Edits to a nanobody designed against HslJ

The target is heat shock protein HslJ from Taibaiella, possibly a single domain of it: MRYLLVLSLFALASCSATRQTGKSADTAAKASLKGTVWTLSRIPGTEMEKTRKPVTILLSDTSARYGGYGGCNGYGGDYVLNGDSLKLGEVLATMMACKPGSHTENNFFKALRETNMYQISGDKLLLKNGNTTLAELTRSKKD

The starting nanobody, numbered sequentially along its chain, is: QVQLQESGGGLVQPGGSLRLSCAASGTLIGKNIMGWYRQAPGKERELVASIIYFGVKNYAESVEGRFTISRDNVKNTLYLQMNSLKPEDTAMYYCRDFQTGSWGQGTQVTVSS

The predicted pose of the binder on its target:
């Protein structure tokens, strides 16, 4: 029925049952790695300069290709995904001259090359090497 | 053997438009990272526009809003639509296929009153 939430109101005494659906909500709220545009939020241990456009990555859900905007250049490559294991391989980038003193693109491409695992929590993606987080990304808005 | 052939350059007045074409053979540009570069006299070759996987497009700041990169996969042809041309856009324009590292021979664009 549309108002199973009415049972939730009565379940203030049984919030546990509603909270069991919270597990499913966490899973349902989790973004899919592939087919999602991710925007770079942070590279641990670095300062990120302002870029003309958000730094992004998309892993295709119809091929083993990824690509996006690295902060200066466009880039792409081929990925291998097996469970939580993620290898992004060689990063093929265009060769636009970047602003002097910029470093975000190079740091981001280094993080991509070193990635061997990932973790998603809600709208956050962590690119990792073992237990070390190399980059943090957030699901991009559509449009 | 990969071949890239540019065309569509010419002489145009400031504010004018040109459409460059890059016809490809021996490679499928629809599957590849492609770009348009330009080289003005005495300057290094610079990327002005690129199209990567999934149709994602990027532009040099100096041309954004004025230039549009596109491709026709049936014709295996890359395009650069150049609007609101300025004298500083004067250069030899080159097509590049980043997968193969191949370059075209270039087409001259001259913007002069």
């Amino acid at each position: 029925m549309r108002y199973l939430l009415v049972l939730s109101l009565f379940a203030l005494a049984s919030c546990s049952a509603t909270r069991q659906t919270g597990k499913s909500a966490d899973t349902a709220a989790k973004a899919s790695l592939k087919g999602t545009v991710w925007t770079l939020s942070r590279i641990p241990g670095t300062e990120m300069e302002k870029t003309r456009k958000p730094v992004t990555i998309l892993l295709s859900d119809t091929s083993a290709r990824y690509g996006g905007y690295g902060g200066c250049n466009g880039y792409g490559g081929d990925y291998v995904l097996n469970g939580d294991s993620l290898k992004l391989g060689e990063v093929l980038a265009t060769m636009m001259a970047c602003k002097p003193g910029s470093h975000t693109e190079n740091n981001f491409f280094k993080a991509l090359r070193e990635t061997n695992m990932y973790q998603i929590s809600g709208d956050k993606l962590l690119l990792k090497n073992g237990n070390t987080t190399l980059a943090e990304l957030t699901r991009s808005k559509k449009d | 053997q990969v071949q890239l052939q540019e065309s569509g350059g010419g002489l145009v007045q400031p504010g004018g438009s040109l459409r460059l074409s890059c016809a490809a053979s021996g490679t499928l540009i629809g599957k590849n990272i492609m770009g348009w570069y330009r080289q003005a006299p005495g300057k290094e070759r610079e990327l002005v526009a690129s199209i990567i996987y999934f149709g994602v497009k990027n532009y040099a700041e100096s041309v954004e809003g004025r230039f549009t990169i596109s491709r026709d996969n049936v014709k295996n042809t890359l395009y650069l639509q150049m609007n609101s041309l300025k004298p500083e856009d004067t250069a030899m324009y080159y097509c590049r296929d980043f997968q193969t590292g191949s370059w075209g021979q270039g087409t001259q664009v001259t913007v002069s009153s």

All structures and binding effects here are computed rather than measured, and may be mistaken.

1. The first mutant carries K31W and F54D, and its predicted affinity is far lower than that of the starting design, which serves as the reference. There, Lys31 in CDR1 makes a backbone hydrogen bond to the target's Arg65, and Phe54 in CDR2 lies against target Leu58, Ser60 and Arg65 to Gly67. The mutant cannot be placed reliably on the target, and either the added bulk or the new carboxylate could be responsible.

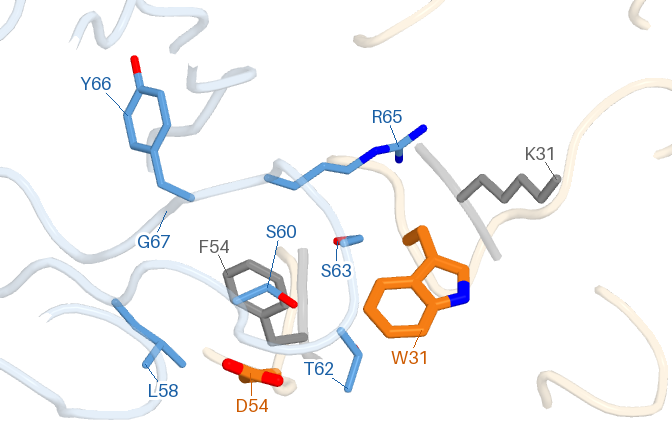
Edits K31W and F54D near target Leu58, Ser60 and Arg65, with old side chains in gray, new ones in orange and target residues in blue. Each close-up shows one of several predicted models, with close polar atoms joined by dashes; the text counts only contacts that most of the models share.

2. For I52L with Y53I, both in CDR2, the predicted effect is strongly negative. In the reference, Ile52 rests on the target's Gly68 and Gly74, and Tyr53 covers target Arg65, Gly76 and Gly77. No dependable binding mode emerges for the mutant. Both replacements are hydrophobic, which suggests that shape matters here as well as nonpolar character.

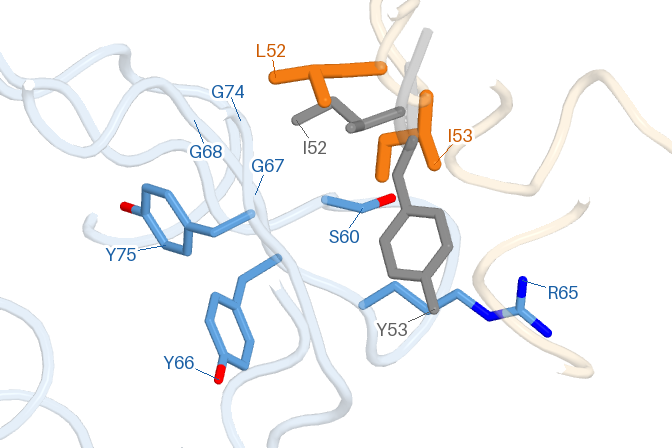
Edits I52L and Y53I, with target Arg65, Gly68 and Gly74.

3. S50T, in CDR2, lowers the predicted affinity. The binder's Ser50 only grazes target Thr94, whereas threonine presses against it. The fuller contact brings no benefit, perhaps because the added methyl group crowds a tight space.

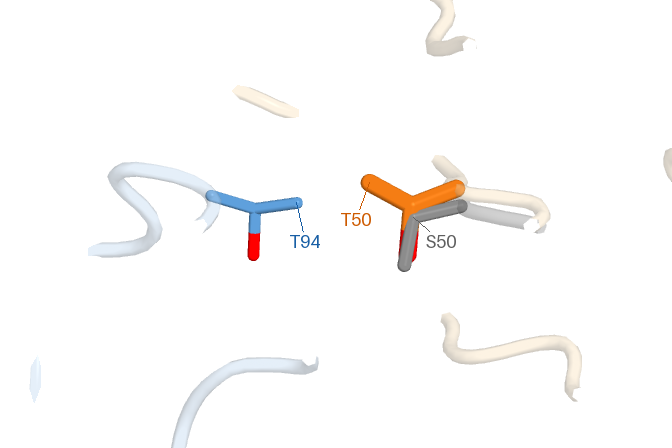
Edit S50T beside target Thr94.

4. With Y53R alone, predicted affinity falls steeply. The binder gives up the ring that lies over target Arg65, Gly76 and Gly77, and its position becomes uncertain. A flexible cation is plausibly a poor substitute, since it brings like charge close to the target's arginine.

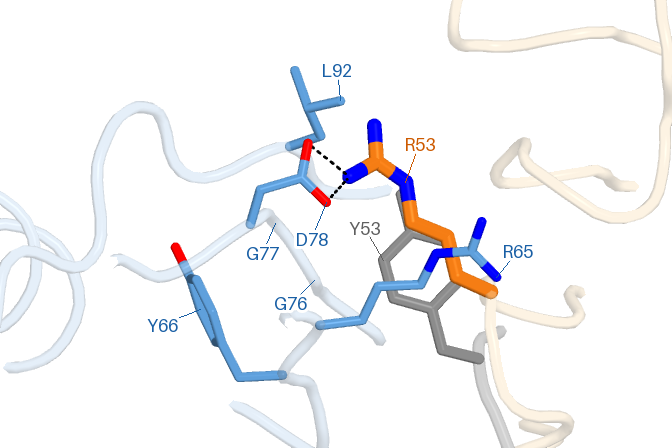
Edit Y53R, with target Arg65, Gly76 and Gly77.

5. Combining Y53N, N58R and Y59L in CDR2 has a large negative predicted effect. Besides the Tyr53 contacts, the reference has Asn58 against the target's Tyr69 and a backbone hydrogen bond from Tyr59 to the target's Arg52. The mutant yields no trustworthy complex, and the loss cannot be assigned to any one edit.

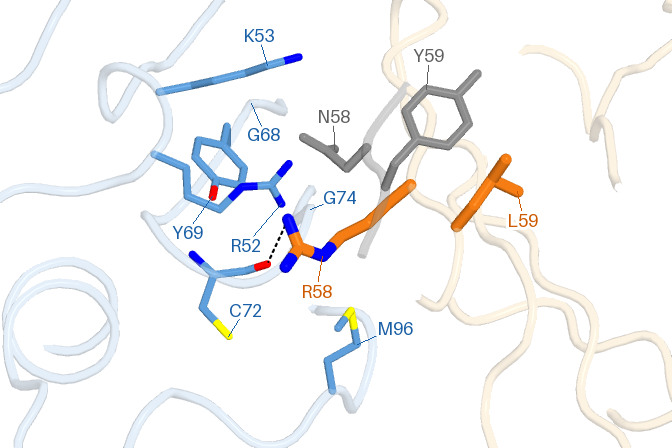
Edits N58R and Y59L, with target Arg52, Lys53 and Tyr69.

6. The I52M mutant has lower predicted affinity than the reference. Isoleucine contacts target Gly68 and Gly74; methionine keeps Gly74 but leaves Gly68 for target Tyr75 and Thr94. Glycines expose the flat backbone of a strand, and a compact, branched side chain may sit on that surface better than a long, flexible one.

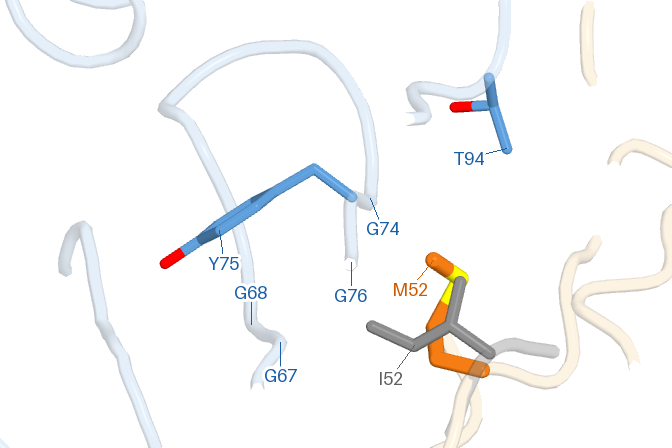
Edit I52M among target Gly68, Gly74, Tyr75 and Thr94.

7. Together, K31L, I52N and Y53F give much lower predicted affinity. These binder positions ordinarily meet target Arg65 and the neighbouring glycines, but the mutant's contacts cannot be modelled with confidence. A polar amide may be a poor replacement for the isoleucine, although the other edits could contribute as much.

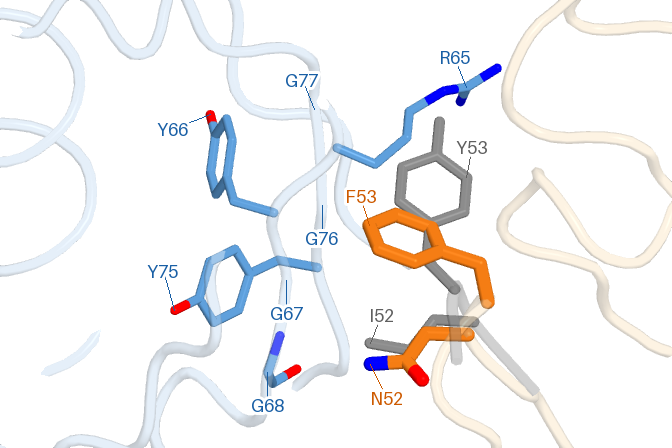
Edits I52N and Y53F, with target Arg65, Gly68 and Gly76.

8. S50G leaves the predicted affinity about the same, and the reference is retained. Like serine, glycine hardly reaches target Thr94. Nearby, the binder's Ile33 gains target Gly76, while its Ile52 exchanges target Gly68 for Tyr75 and Thr94. The serine hydroxyl appears dispensable, and the comparison with threonine suggests that small size is what counts.

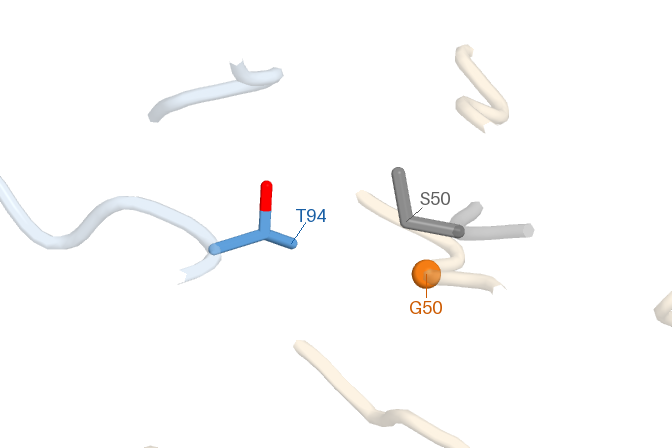
Edit S50G beside target Thr94.

9. The predicted effect of I33L with Y53E is negative. In CDR1, residue 33 shifts from target Leu92 to Ala93 and Thr94. The binder's Glu53 hydrogen-bonds to target Ser63 and still touches Arg65, but leaves Gly76 and Gly77. The binder's Ile52 also loses target Gly68 and Gly74, while its Val56 picks up Gly68. The new polar contact apparently does not repay the disturbed packing.

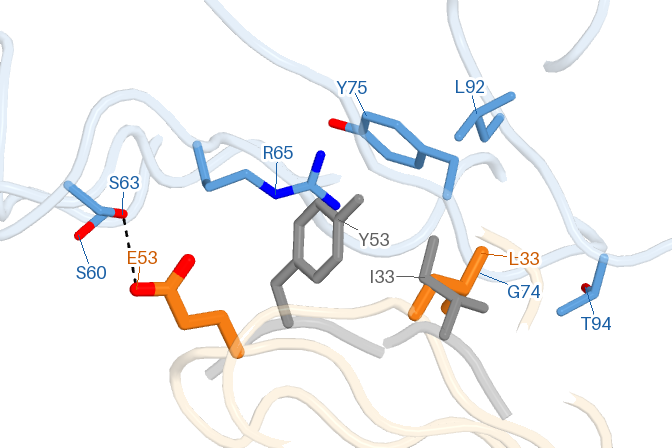
Edits I33L and Y53E, with target Ser63, Arg65, Leu92 and Thr94.

10. K31R is essentially neutral for predicted affinity and is not carried forward. The binder's hydrogen bond to target Arg65 persists, as expected of a main-chain interaction when one long, basic side chain replaces another.

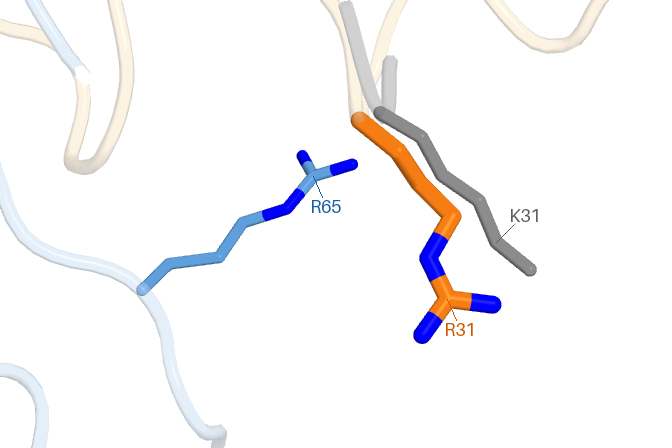
Edit K31R beside target Arg65.

11. A mutant bearing I52L, F54V and Y59L shows a sharp drop in predicted affinity. The edits affect the CDR2 residues facing target Gly68 and Gly74, the patch around target Leu58, and target Arg52, respectively. No reliable arrangement of the complex is found. I52L is shared with mutant 2, which casts suspicion on it, but it is not isolated in either case.

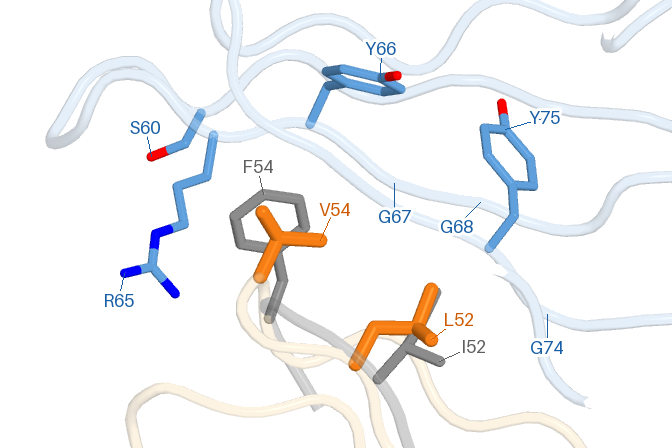
Edits I52L and F54V, with target Arg65, Gly67, Gly68 and Gly74.

12. For I33V, the predicted effect is large and negative. The binder's Ile33 leans on target Leu92, and shortening it by a single carbon leaves the binding mode unresolved. This hydrophobic contact seems to depend on a close match in length and shape.

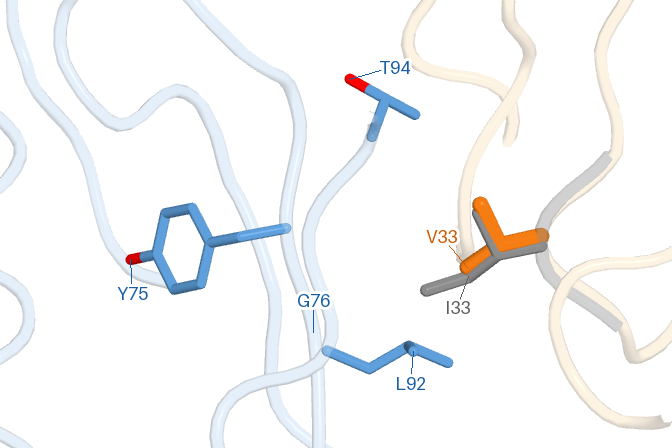
Edit I33V, with target Tyr75, Gly76 and Leu92.

13. F98S, in CDR3, raises the predicted affinity, and this mutant becomes the reference. Phenylalanine lies against target Leu92 and Thr94, whereas serine only brushes Ala93 and Thr94. The gains come elsewhere: the binder's Ile33 reaches target Tyr75, and its framework residue Tyr37 meets target Met95 and hydrogen-bonds to that residue's backbone. The ring may have been holding the nanobody away from this loop.

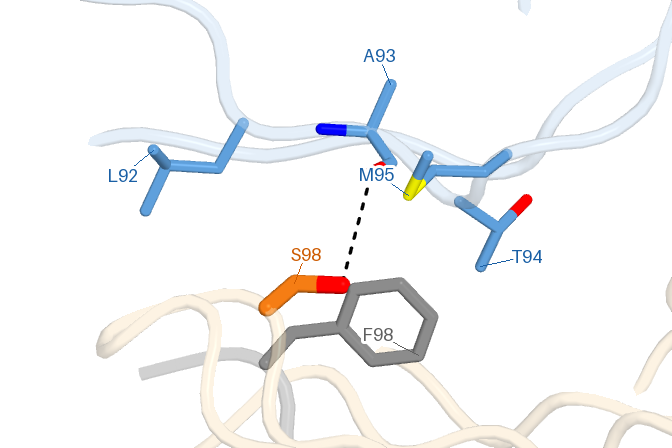
Edit F98S beside target Leu92, Ala93, Thr94 and Met95.

14. Adding Y53Q, Y59W and Q99S gives lower predicted affinity than the new reference. The binder's Gln53 hydrogen-bonds to target Ser63 and Arg65 but abandons Gly76 and Gly77. Its Trp59 preserves the backbone bond to target Arg52, while Ser99 in CDR3 retains little of glutamine's contact with target Leu92. Binder residues Ile52, Lys57 and Asn58 gain contacts with target Gly67, Lys53 and Tyr69, respectively. The lost packing at positions 53 and 99 may outweigh these additions.

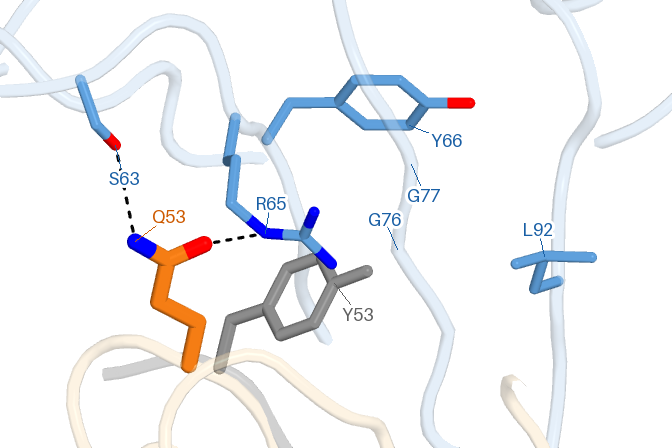
Edit Y53Q, with target Ser63, Arg65, Gly76 and Gly77.

15. The predicted effect of F54S, R96K and Q99N is positive, and all three pass into the reference. The binder's Ser54 relinquishes the broad phenylalanine contact and just skims target Leu58. In CDR3, Lys96 and Asn99 maintain their predecessors' contacts with target Met95 and Leu92. The binder's Tyr53 moves from target Gly76 and Gly77 to Ser60, and its Ile52 gains target Gly67. A hydrogen bond from binder Asn58 to target Lys53 gives way to one from the backbone of binder Lys57. Removing the phenylalanine may let its neighbours settle into the vacated space, though no edit can be credited alone.

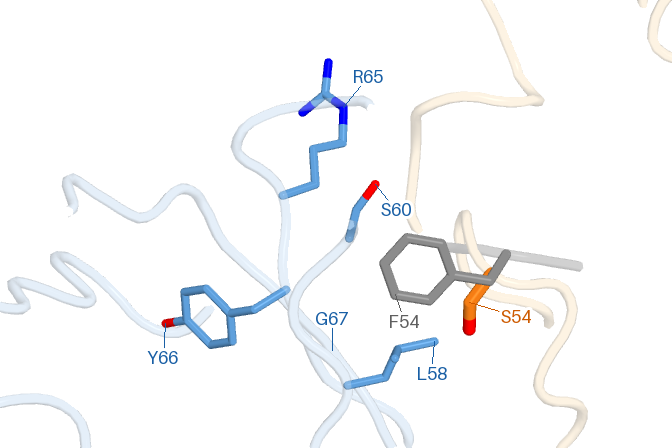
Edit F54S, with target Leu58, Ser60, Arg65, Tyr66 and Gly67.

16. Predicted affinity is far lower with I33H. By this stage the binder's Ile33 nestles among target Tyr75, Gly76 and Leu92, and with histidine the nanobody has no well-defined placement. A flat, polar ring probably fits this largely nonpolar site badly, consistent with the sensitivity to shape suggested by valine.

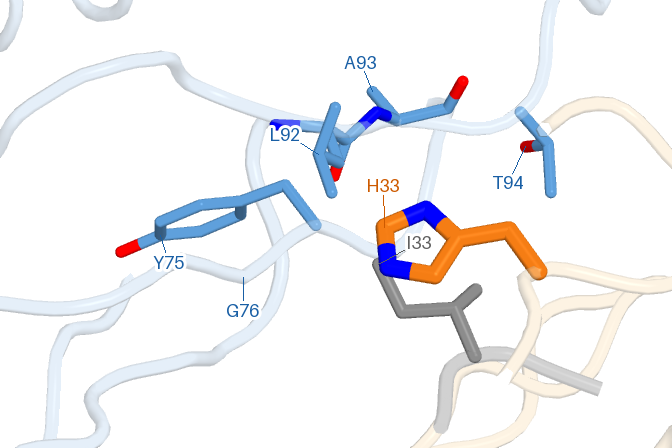
Edit I33H among target Tyr75, Gly76 and Leu92.

17. Y53W and K57L, both in CDR2, give higher predicted affinity and are adopted into the reference. The binder's Tyr53 contacts target Ser60, Arg65 and Tyr66, and hydrogen-bonds to the backbone of target Leu58, Ser60 and Arg65. Tryptophan replaces those bonds with one to the Tyr66 backbone and extends the packing to Leu58, covering much of the patch that Phe54 once occupied. The binder's Leu57 keeps the backbone bond to target Lys53 while removing a positive charge near it. Either the larger ring or the reduced charge could account for the gain.

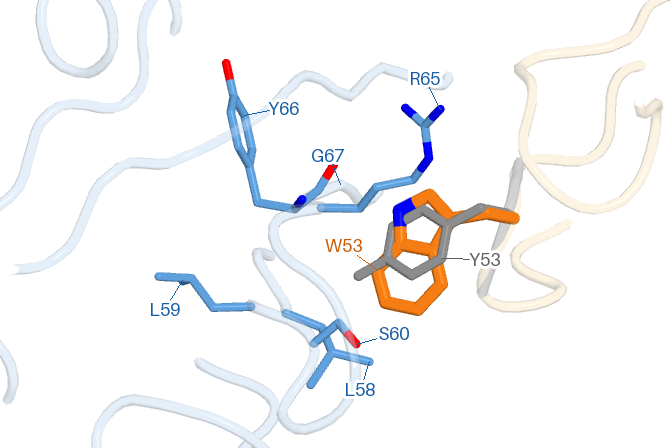
Edit Y53W, with target Leu58, Ser60, Arg65 and Tyr66.

18. I52H has a strongly negative predicted effect. Isoleucine spans target Gly67, Gly68 and Gly74; histidine retains only Gly67 and forms a hydrogen bond to the backbone of target Tyr75. The disturbance spreads, as the binder's Ile33 loses target Leu92, and its Trp53 loses both target Leu58 and the bond to Tyr66. The fit of residue 52 thus appears to position the contacts on either side.

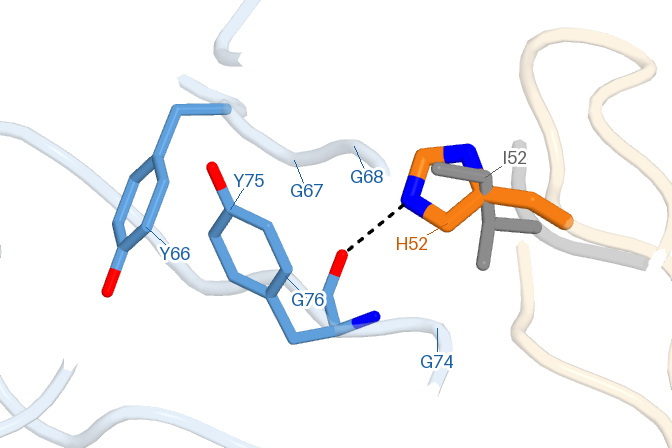
Edit I52H, with target Gly67, Gly68, Gly74 and Tyr75.

The best design overall is mutant 17, which carries Y53W, F54S, K57L, R96K, F98S and Q99N. Its interface is modelled with confidence, and its predicted affinity is far higher than that of the starting design.

Its sequence is: QVQLQESGGGLVQPGGSLRLSCAASGTLIGKNIMGWYRQAPGKERELVASIIWSGVLNYAESVEGRFTISRDNVKNTLYLQMNSLKPEDTAMYYCKDSNTGSWGQGTQVTVSS

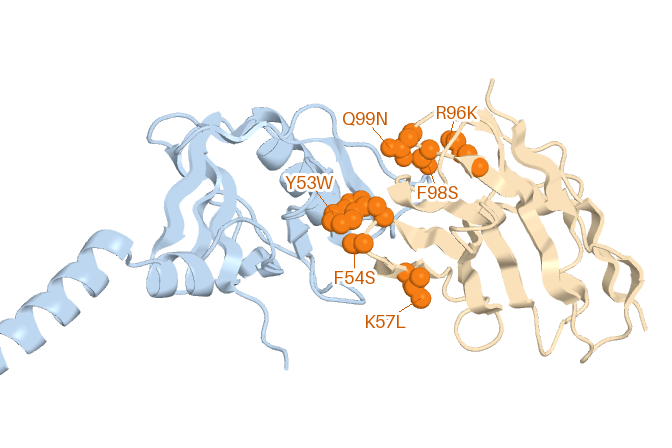
The final complex, with the target in pale blue, the binder in pale orange and side chains that differ from the start as orange spheres.

Against this target, the predictions favor isoleucine at two binder positions: 52, on the flat surface of target Gly67, Gly68 and Gly74, and 33, among target Tyr75, Gly76 and Leu92. They also favor a large aromatic residue at binder position 53, against target Leu58, Ser60, Arg65 and Tyr66. The best combination pairs tryptophan there with serine at 54 and leucine at 57, although those edits are never tested singly. Small side chains suit binder positions 50 and 98, the latter apparently allowing Tyr37 to reach target Met95.

The rest of the modelled interface includes main-chain hydrogen bonds from binder positions 31, 57 and 59 to target Arg65, Lys53 and Arg52, respectively. The binder's Glu61 and Glu64 form salt bridges with target Arg52, and its Leu47 lies against target Thr94 and Met96, though none of these framework residues is varied. Binder Asn58 meets target Tyr69 and the Cys72 backbone, and binder Asn99 meets target Leu92.

The predictions argue against replacing either isoleucine, even conservatively, against added bulk at binder position 50, and against arginine at 53. Mutants that trade packing at binder positions 52 or 53 for new side-chain hydrogen bonds, while giving up the isoleucine or the aromatic ring, also have lower predicted affinity.